The target is prostaglandin E synthase 3 like, from Gnathostomata.

Target sequence: MARQHARTLWYDRPKYVFMEFCVEDSTDVHVLIEDHRIVFSCKNADGVELYNEIEFYAKVNSKDSQDKRSGRSITCFVRKWKEKVAWPRLTKEDIKAFELVPSAF

Starting minibinder sequence: MKTREEIIKMFAPIPFTLPFEDWLEKNNGGSMEAFDKWAKENPEEYKKLKDESMEKAVKEELAKQ

Folding the sequences together gives this model.
């Protein structure tokens, strides 16, 4: 079964990459941040399962990363392993047709 | 080349993240839950932190150009 993806925003900061999974009134939220990837799953307000697996551009410090749930979205503060190294994209690979949208909306 | 106004629009949808980043630095760590509690208990200080963190982030983005 093809899994539906949550709309994802991201921003590159000197010490963090900020991510936001744009899902209102989510339930069954699971966020797994690992040193090289993040896995997100939830059910939206209509009970539809959403799933994202994103391999990061570079190594992060998963143990020093956090996520926060709200009724409007799930926000992740992903701590970079190497500070002040700019990421040209969120993902290891340059994905053109993938569901990820850079923060330029 | 981004203007100041365009950079402010970049961060406007995520008003929590910039002040939390700066709050973490000032407090040498902490959780988002602790920050939420602090912000609710200290609304004037939170507003000041939001304004200061936005100014800092805008300056940083302008400097990249």
């Amino acid at each position: 079964m093809a899994r539906q993806h949550a709309r994802t925003l991201w921003y590159d900061r000197p010490k963090y990459v900020f991510m936001e999974f744009c899902v209102e009134d989510s339930t069954d939220v699971h966020v797994l941040i690992e040193d090289h990837r993040i896995v997100f799953s939830c059910k939206n307000a209509d009970g539809v399962e959403l799933y994202n697996e994103i391999e990061f551009y570079a190594k992060v410090n998963s143990k020093d990363s956090q996520d926060k749930r709200s009724g409007r979205s799930i926000t992740c503060f992903v701590r970079k392993w190497k500070e002040k190294v700019a990421w040209p994209r969120l993902t290891k690979e340059d994905i053109k047709a993938f569901e990820l949208v850079p923060s330029a909306f | 080349m981004k203007t100041r106004e365009e950079i402010i629009k970049m961060f406007a949808p995520i008003p929590f993240t910039l002040p939390f980043e700066d709050w973490l630095e000032k407090n040498n760590g902490g959780s988002m839950e602790a920050f939420d509690k602090w912000a609710k208990e200290n609304p004037e200080e939170y507003k000041k932190l939001k304004d200061e963190s936005m100014e800092k982030a805008v300056k940083e983005e302008l400097a990249k150009q």

All structures and binding outcomes here are predictions from a computational model, and none has been measured experimentally.

## Variant 1: P13A+F20S

P13A+F20S is predicted to impair binding severely. In the starting design, which is the first baseline, binder P13 in helix 1 touches target F105, and binder F20 in helix 2 rests against target F77. The variant cannot be placed reliably on the target. Trading an aromatic ring for a small polar group plausibly costs hydrophobic contact, but the two mutations cannot be judged separately.

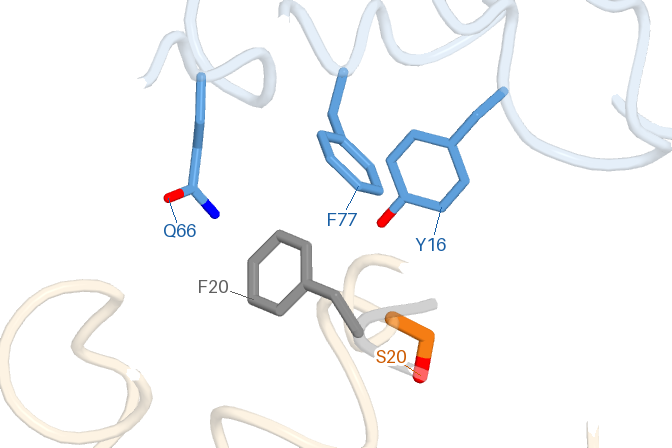
F20S overlaid on the baseline pose near target Y16, Q66 and F77, with the old side chain gray, the new one orange and target residues blue. In every panel, a dashed line is a polar contact in that particular model; the description keeps to bonds found in a majority of the models.

## Variant 2: E21D

With E21D, the modelled interaction gets much weaker. Binder E21, in helix 2, forms a salt bridge with target R13 and lies against target Y16 and F18. Aspartate keeps the charge but is one methylene shorter, and no dependable pose emerges, suggesting that reach matters here.

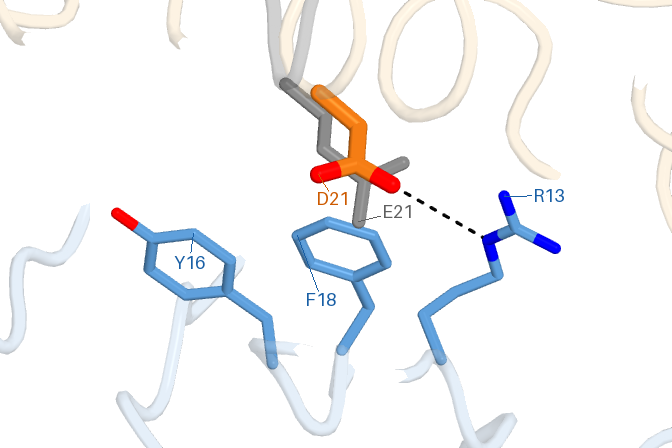
E21D beside target R13, Y16 and F18.

## Variant 3: F20H

F20H is computed to be unfavorable. Histidine keeps a ring at the helix 2 position facing target F77, yet the binding mode becomes uncertain. Its smaller, more polar ring is probably a poorer partner for the target phenylalanine.

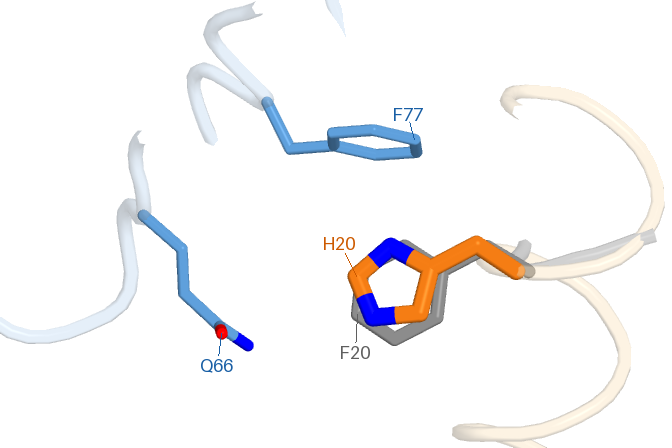
F20H overlaid on the baseline pose near target Q66 and F77.

## Variant 4: T17K

T17K is predicted to be very harmful. Binder T17, in helix 2, sits against target F18, and with lysine the model finds no convincing arrangement. A long, charged side chain may be hard to accommodate on this aromatic surface.

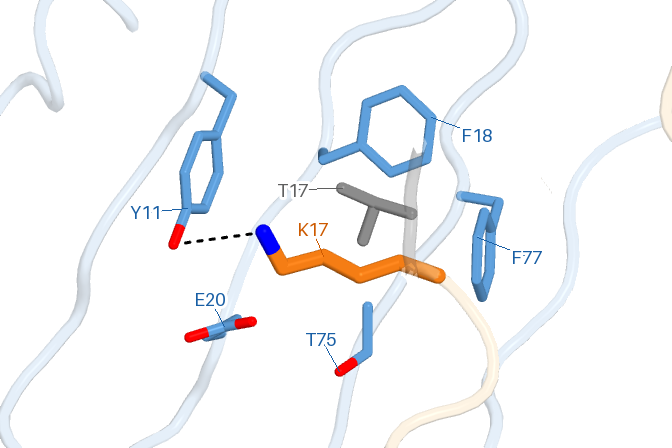
T17K among target Y11, F18, E20, T75 and F77.

## Variant 5: I14F

I14F makes the modelled interaction much stronger and becomes the baseline. In the loop after helix 1, the binder's isoleucine touches only target Y11, whereas phenylalanine spreads across target L9, W10, Y11, F18, M19 and E20. The broad ring appears to cover a largely hydrophobic stretch of strands that isoleucine leaves unused.

Elsewhere, binder P13 meets target L9, and binder E61 gains a hydrogen bond to target Y11. Binder L18 picks up contact with target F18 as binder E21 loses it.

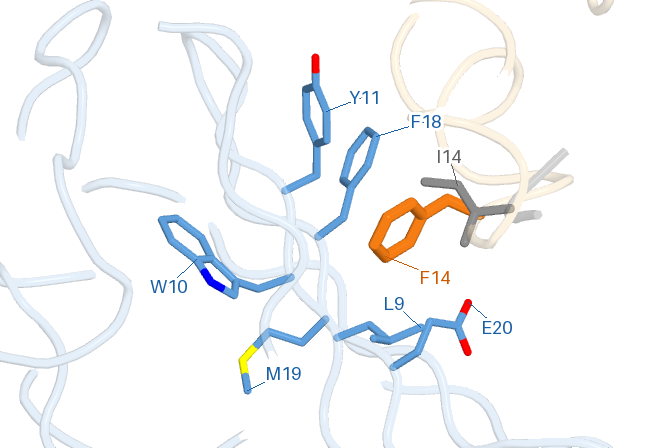
I14F with target L9, W10, Y11, F18, M19 and E20.

## Variant 6: L24R+S31A

L24R+S31A is computed to be strongly unfavorable. Binder L24 in helix 2 leans on target F77, while binder S31, in a loop, only grazes target Q66. The variant has no well-defined pose. Putting a charge in place of the leucine is the likelier cause, although neither mutation is isolated.

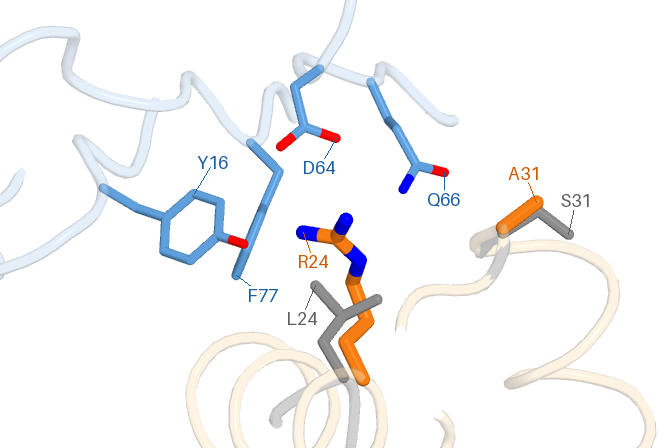
L24R+S31A overlaid on the baseline pose near target Y16, D64, Q66 and F77.

## Variant 7: F11N

The modelled interaction gets far weaker with F11N. Binder F11, in helix 1, contacts target Y11, R13 and F18, and asparagine retains only Y11. Binder E21 also parts from target F77, and binder E61 no longer nestles against target Y11. A polar amide seems a poor substitute for nonpolar surface here.

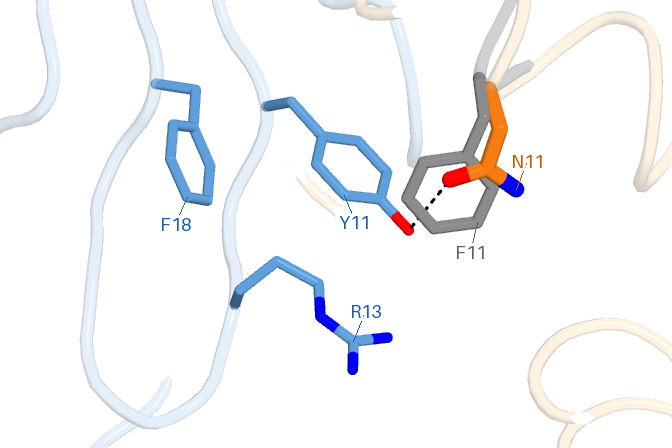
F11N beside target Y11, R13 and F18.

## Variant 8: T17I+E21D

T17I+E21D, both in helix 2, is predicted to impair binding greatly. Binder residue 17 keeps target F18 but exchanges target F77 for Y11 and T75. Binder D21 preserves the salt bridge to target R13 while giving up target Y16 and F77. The binder shifts, and its F14 leaves target F18.

E21D was already unfavorable alone and may account for much of the loss. Keeping the salt bridge is evidently not enough in this variant.

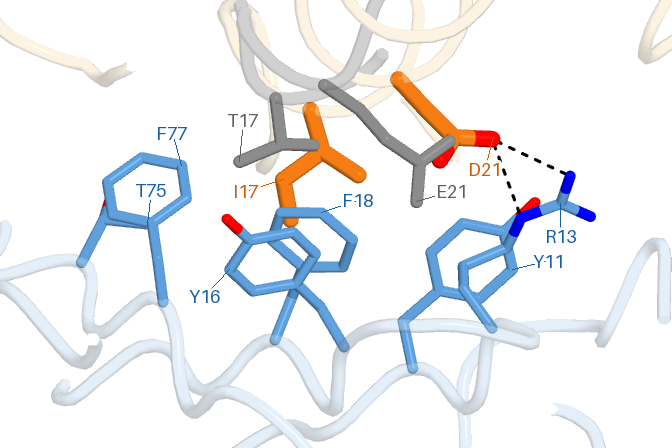
T17I+E21D with target Y11, R13, Y16, F18, T75 and F77.

## Variant 9: L18A+F20L

L18A+F20L is predicted to be highly harmful. Binder L18 touches target R13 and F18, whereas alanine makes no lasting contact. At binder position 20, leucine keeps target F77 but loses Q66. Binder F14 also releases target M19, and binder M32 releases target F77. Shrinking both side chains probably leaves helix 2 less snugly fitted, though their shares are unknown.

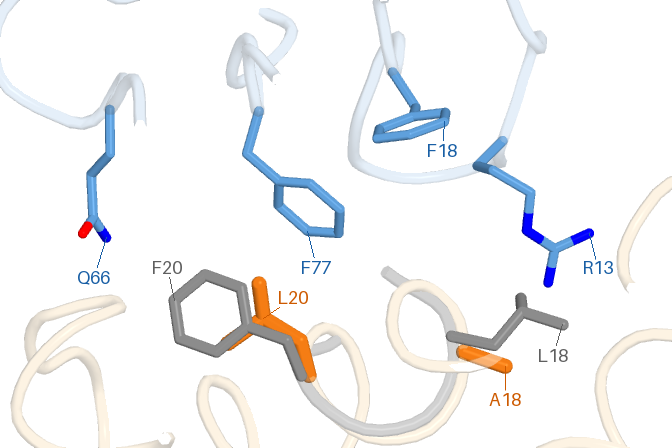
L18A+F20L near target R13, F18, Q66 and F77.

## Variant 10: K2Y+L18A

K2Y+L18A leaves the modelled interaction much weaker. Binder K2, in the N-terminal loop, lies against target A104 and F105, and binder L18 against target R13 and F18. The variant yields no trustworthy pose. Both variants containing L18A fare badly, which casts suspicion on that mutation without isolating it.

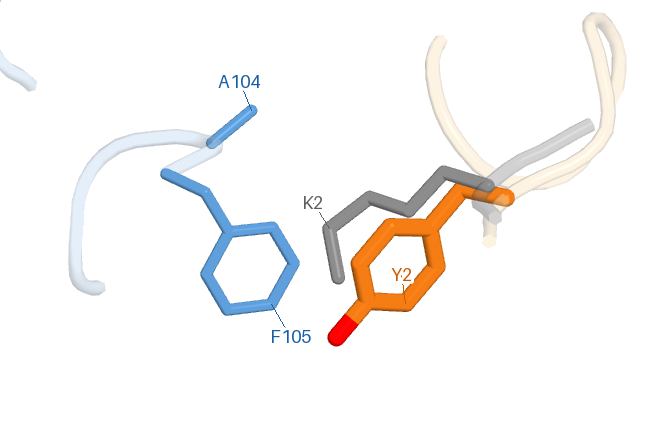
K2Y overlaid on the baseline pose near target A104 and F105.

## Variant 11: T17M+L18M

T17M+L18M is computed to be unfavorable. In helix 2, binder M17 keeps target F18 and reaches Y11 and R13, but loses F77. Binder M18 holds none of the leucine's contacts. Binder F11 also separates from target R13, and binder F16 from target T75. Flexible methionines may fit less firmly than the branched residues they replace.

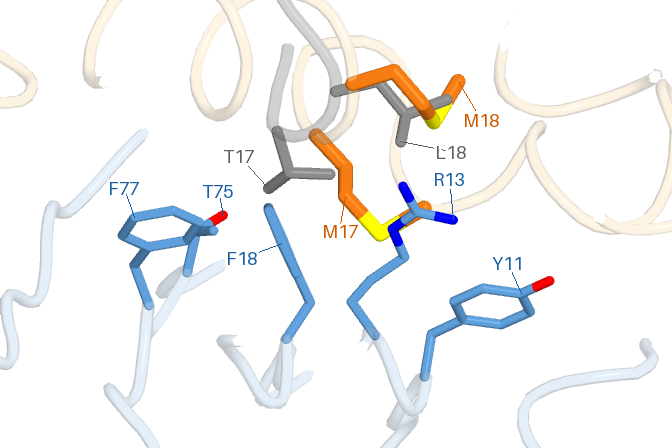
T17M+L18M with target Y11, R13, F18, T75 and F77.

## Variant 12: F14Y+M32F

F14Y+M32F is predicted to impair binding sharply. Of the broad patch covered by binder F14, tyrosine retains only target E20. In helix 3, binder F32 keeps the backbone hydrogen bond to target Q66 and the contact with K68, but loses the methionine's close fit against Q66, D67 and F77. The pose moves, and further contacts with target L9, F18 and F77 disappear. Either the added hydroxyl or the rigid ring at position 32 could be responsible.

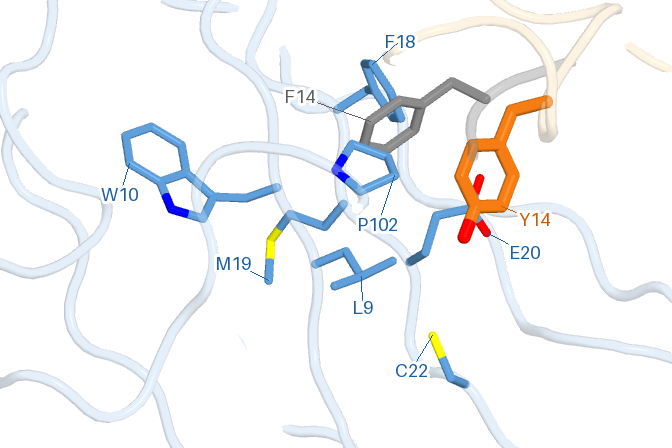
F14Y with target residues including L9, W10, F18, M19 and E20.

## Variant 13: E61A

E61A is predicted to be harmful. Binder E61, in helix 4, rests against target Y11 and hydrogen-bonds to it, and alanine does neither. Binder T17 forms a hydrogen bond to that tyrosine instead, and several neighboring contacts rearrange, apparently without making up for the glutamate.

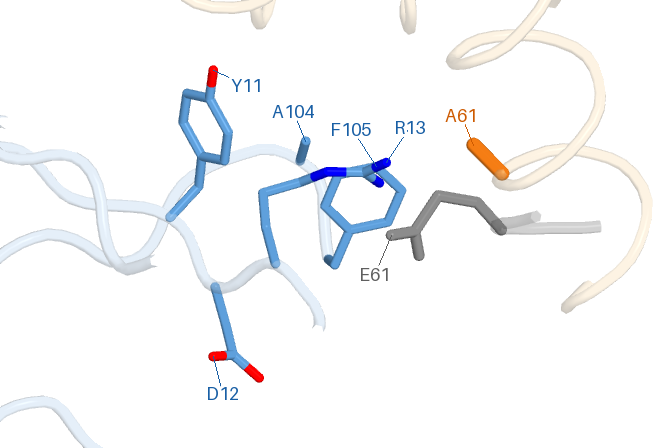
E61A near target Y11, D12, R13, A104 and F105.

## Variant 14: D36E

D36E is predicted to be harmless, with essentially no change, and is not carried forward. Either acid at this helix 3 position forms a salt bridge with target K68, and glutamate also lies along the lysine. The flexible target side chain can probably adapt to both lengths.

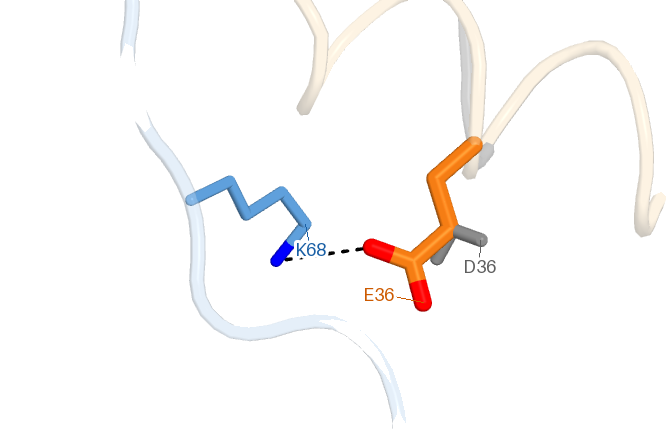
D36E beside target K68.

## Variant 15: E60N

E60N is computed to be very unfavorable. Binder E60, in helix 4, forms a salt bridge with target R13, whereas the shorter, neutral asparagine has no stable partner. Binder F11, F16 and L18 also lose contact with target R13, T75 and F18, respectively. The charge pair may therefore help seat the wider interface.

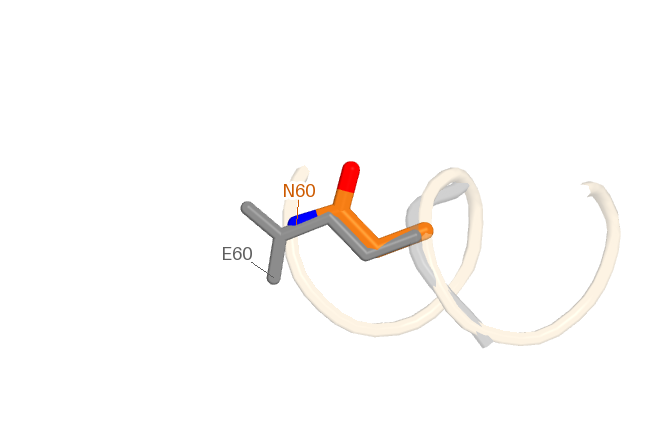
E60N with the old binder overlaid on the new pose and no target residue close enough to be drawn.

## Variant 16: P13R+T17N

P13R+T17N is predicted to improve binding and becomes the baseline. At binder position 13 in helix 1, the proline's contact with target L9 gives way to a hydrogen bond from arginine to the backbone of target A104. Binder N17 keeps the threonine's contacts with target F18 and F77 and adds a hydrogen bond to target Y11.

Binder F11 and F14 gain target F105 and A104, respectively, although F14 loses target L9, W10 and M19. The new hydrogen bonds may outweigh those losses, but neither mutation can be credited alone.

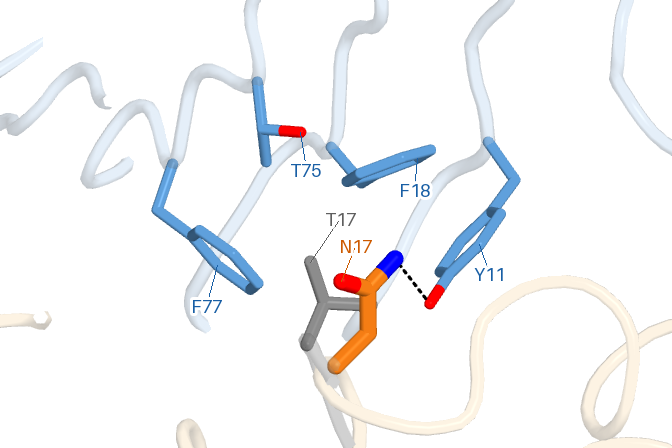
T17N with target Y11, F18, T75 and F77.

## Variant 17: L24D

With L24D, the modelled interaction becomes considerably weaker. Binder L24 in helix 2 now rests on target Y16, and aspartate replaces this contact with a hydrogen bond to Y16 and a salt bridge to target K15. Meanwhile, binder F14 loses target F18 and A104. Binder R13 gives up its bond to target A104 and pairs with target E20, close to the like-charged target R7. The new polar contacts apparently do not repay the lost hydrophobic ones.

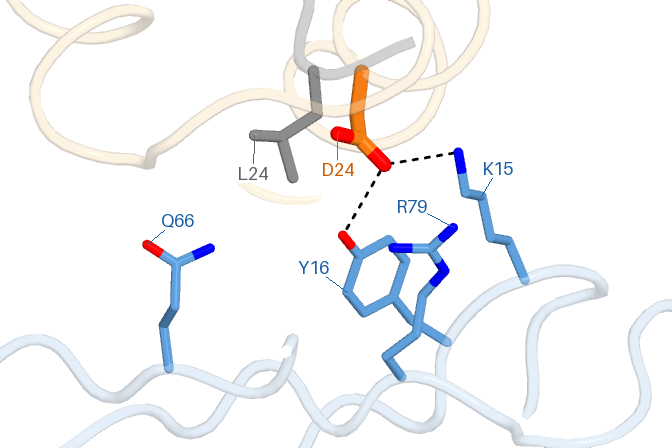
L24D near target K15, Y16, Q66 and R79.

## Variant 18: F14K+F20S

F14K+F20S is predicted to be severely harmful. In the baseline, binder F14 contacts target Y11, F18 and A104, and binder F20 contacts target F77. With both rings replaced by charged or polar groups, the model cannot settle on a pose. This fits a need for hydrophobic anchors, without showing which loss matters more.

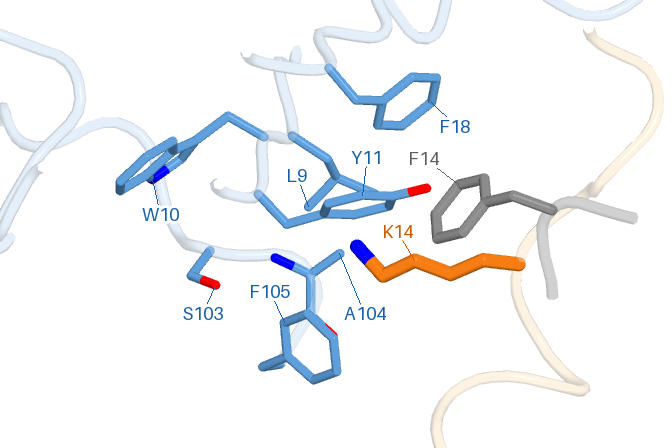
F14K overlaid on the baseline pose near target residues including L9, W10, Y11, F18 and A104.

## Variant 19: F11V

F11V is computed to be favorable and is carried forward. In helix 1, the binder's phenylalanine touches target Y11, R13 and F105, while valine keeps only F105. Binder R13 and F14 gain contact with target L9. However, binder R13 also approaches target R7, and the hydrogen bonds from binder R13 to target A104 and from binder N17 to target Y11 are lost.

These contacts do not clearly explain the gain. Valine, unlike the asparagine tried earlier, stays nonpolar, and its smaller size may let its neighbors settle better.

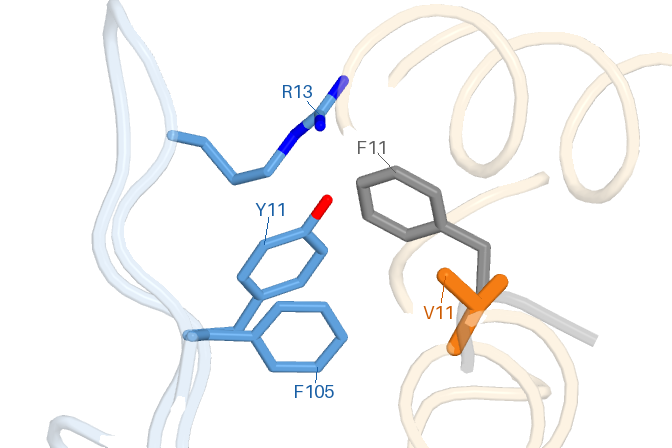
F11V beside target Y11, R13 and F105.

## What the predictions favor

The best design carries F11V+P13R+I14F+T17N. It has a confidently modelled interface and is predicted to bind much more strongly than the starting design.

Final sequence: MKTREEIIKMVARFPFNLPFEDWLEKNNGGSMEAFDKWAKENPEEYKKLKDESMEKAVKEELAKQ

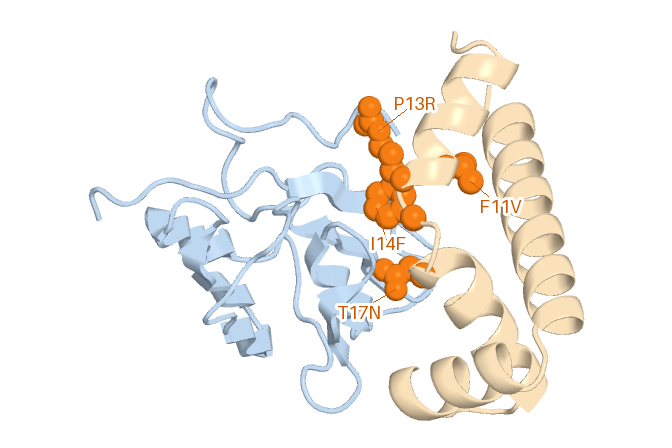
The final complex, with the target pale blue, the binder pale orange and side chains that differ from the start as orange spheres.

The predictions favor hydrophobic coverage of the target's strands. Phenylalanine at binder position 14 gives the largest gain and finally spans target L9, W10, Y11, F18 and E20. Binder L18 covers target F18, binder F20 and L24 cover target F77, and binder M32 lies along target Q66 to K68. At position 11, a nonpolar residue is preferred, and valine suffices to join binder M10 against target F105.

Acidic residues surround this core. Binder E21 and E60 pair with target R13, binder E61 hydrogen-bonds to target Y11, and either acid at binder position 36 pairs with target K68. Binder R13 and N17 are supported only as a pair, with N17 ultimately bonding to the backbone of target C76. The backbones of binder G30 and M32 add hydrogen bonds to target Q66.

The predictions disfavor shortening binder E21, removing the acids at 60 and 61, and introducing lysine at 17, aspartate at 24, or polar residues at 11 and 20. Replacing binder F14 or L18 also looks risky, though this is seen only in double mutants. An added salt bridge or hydrogen bond is not predicted to help when it comes at the expense of the hydrophobic fit.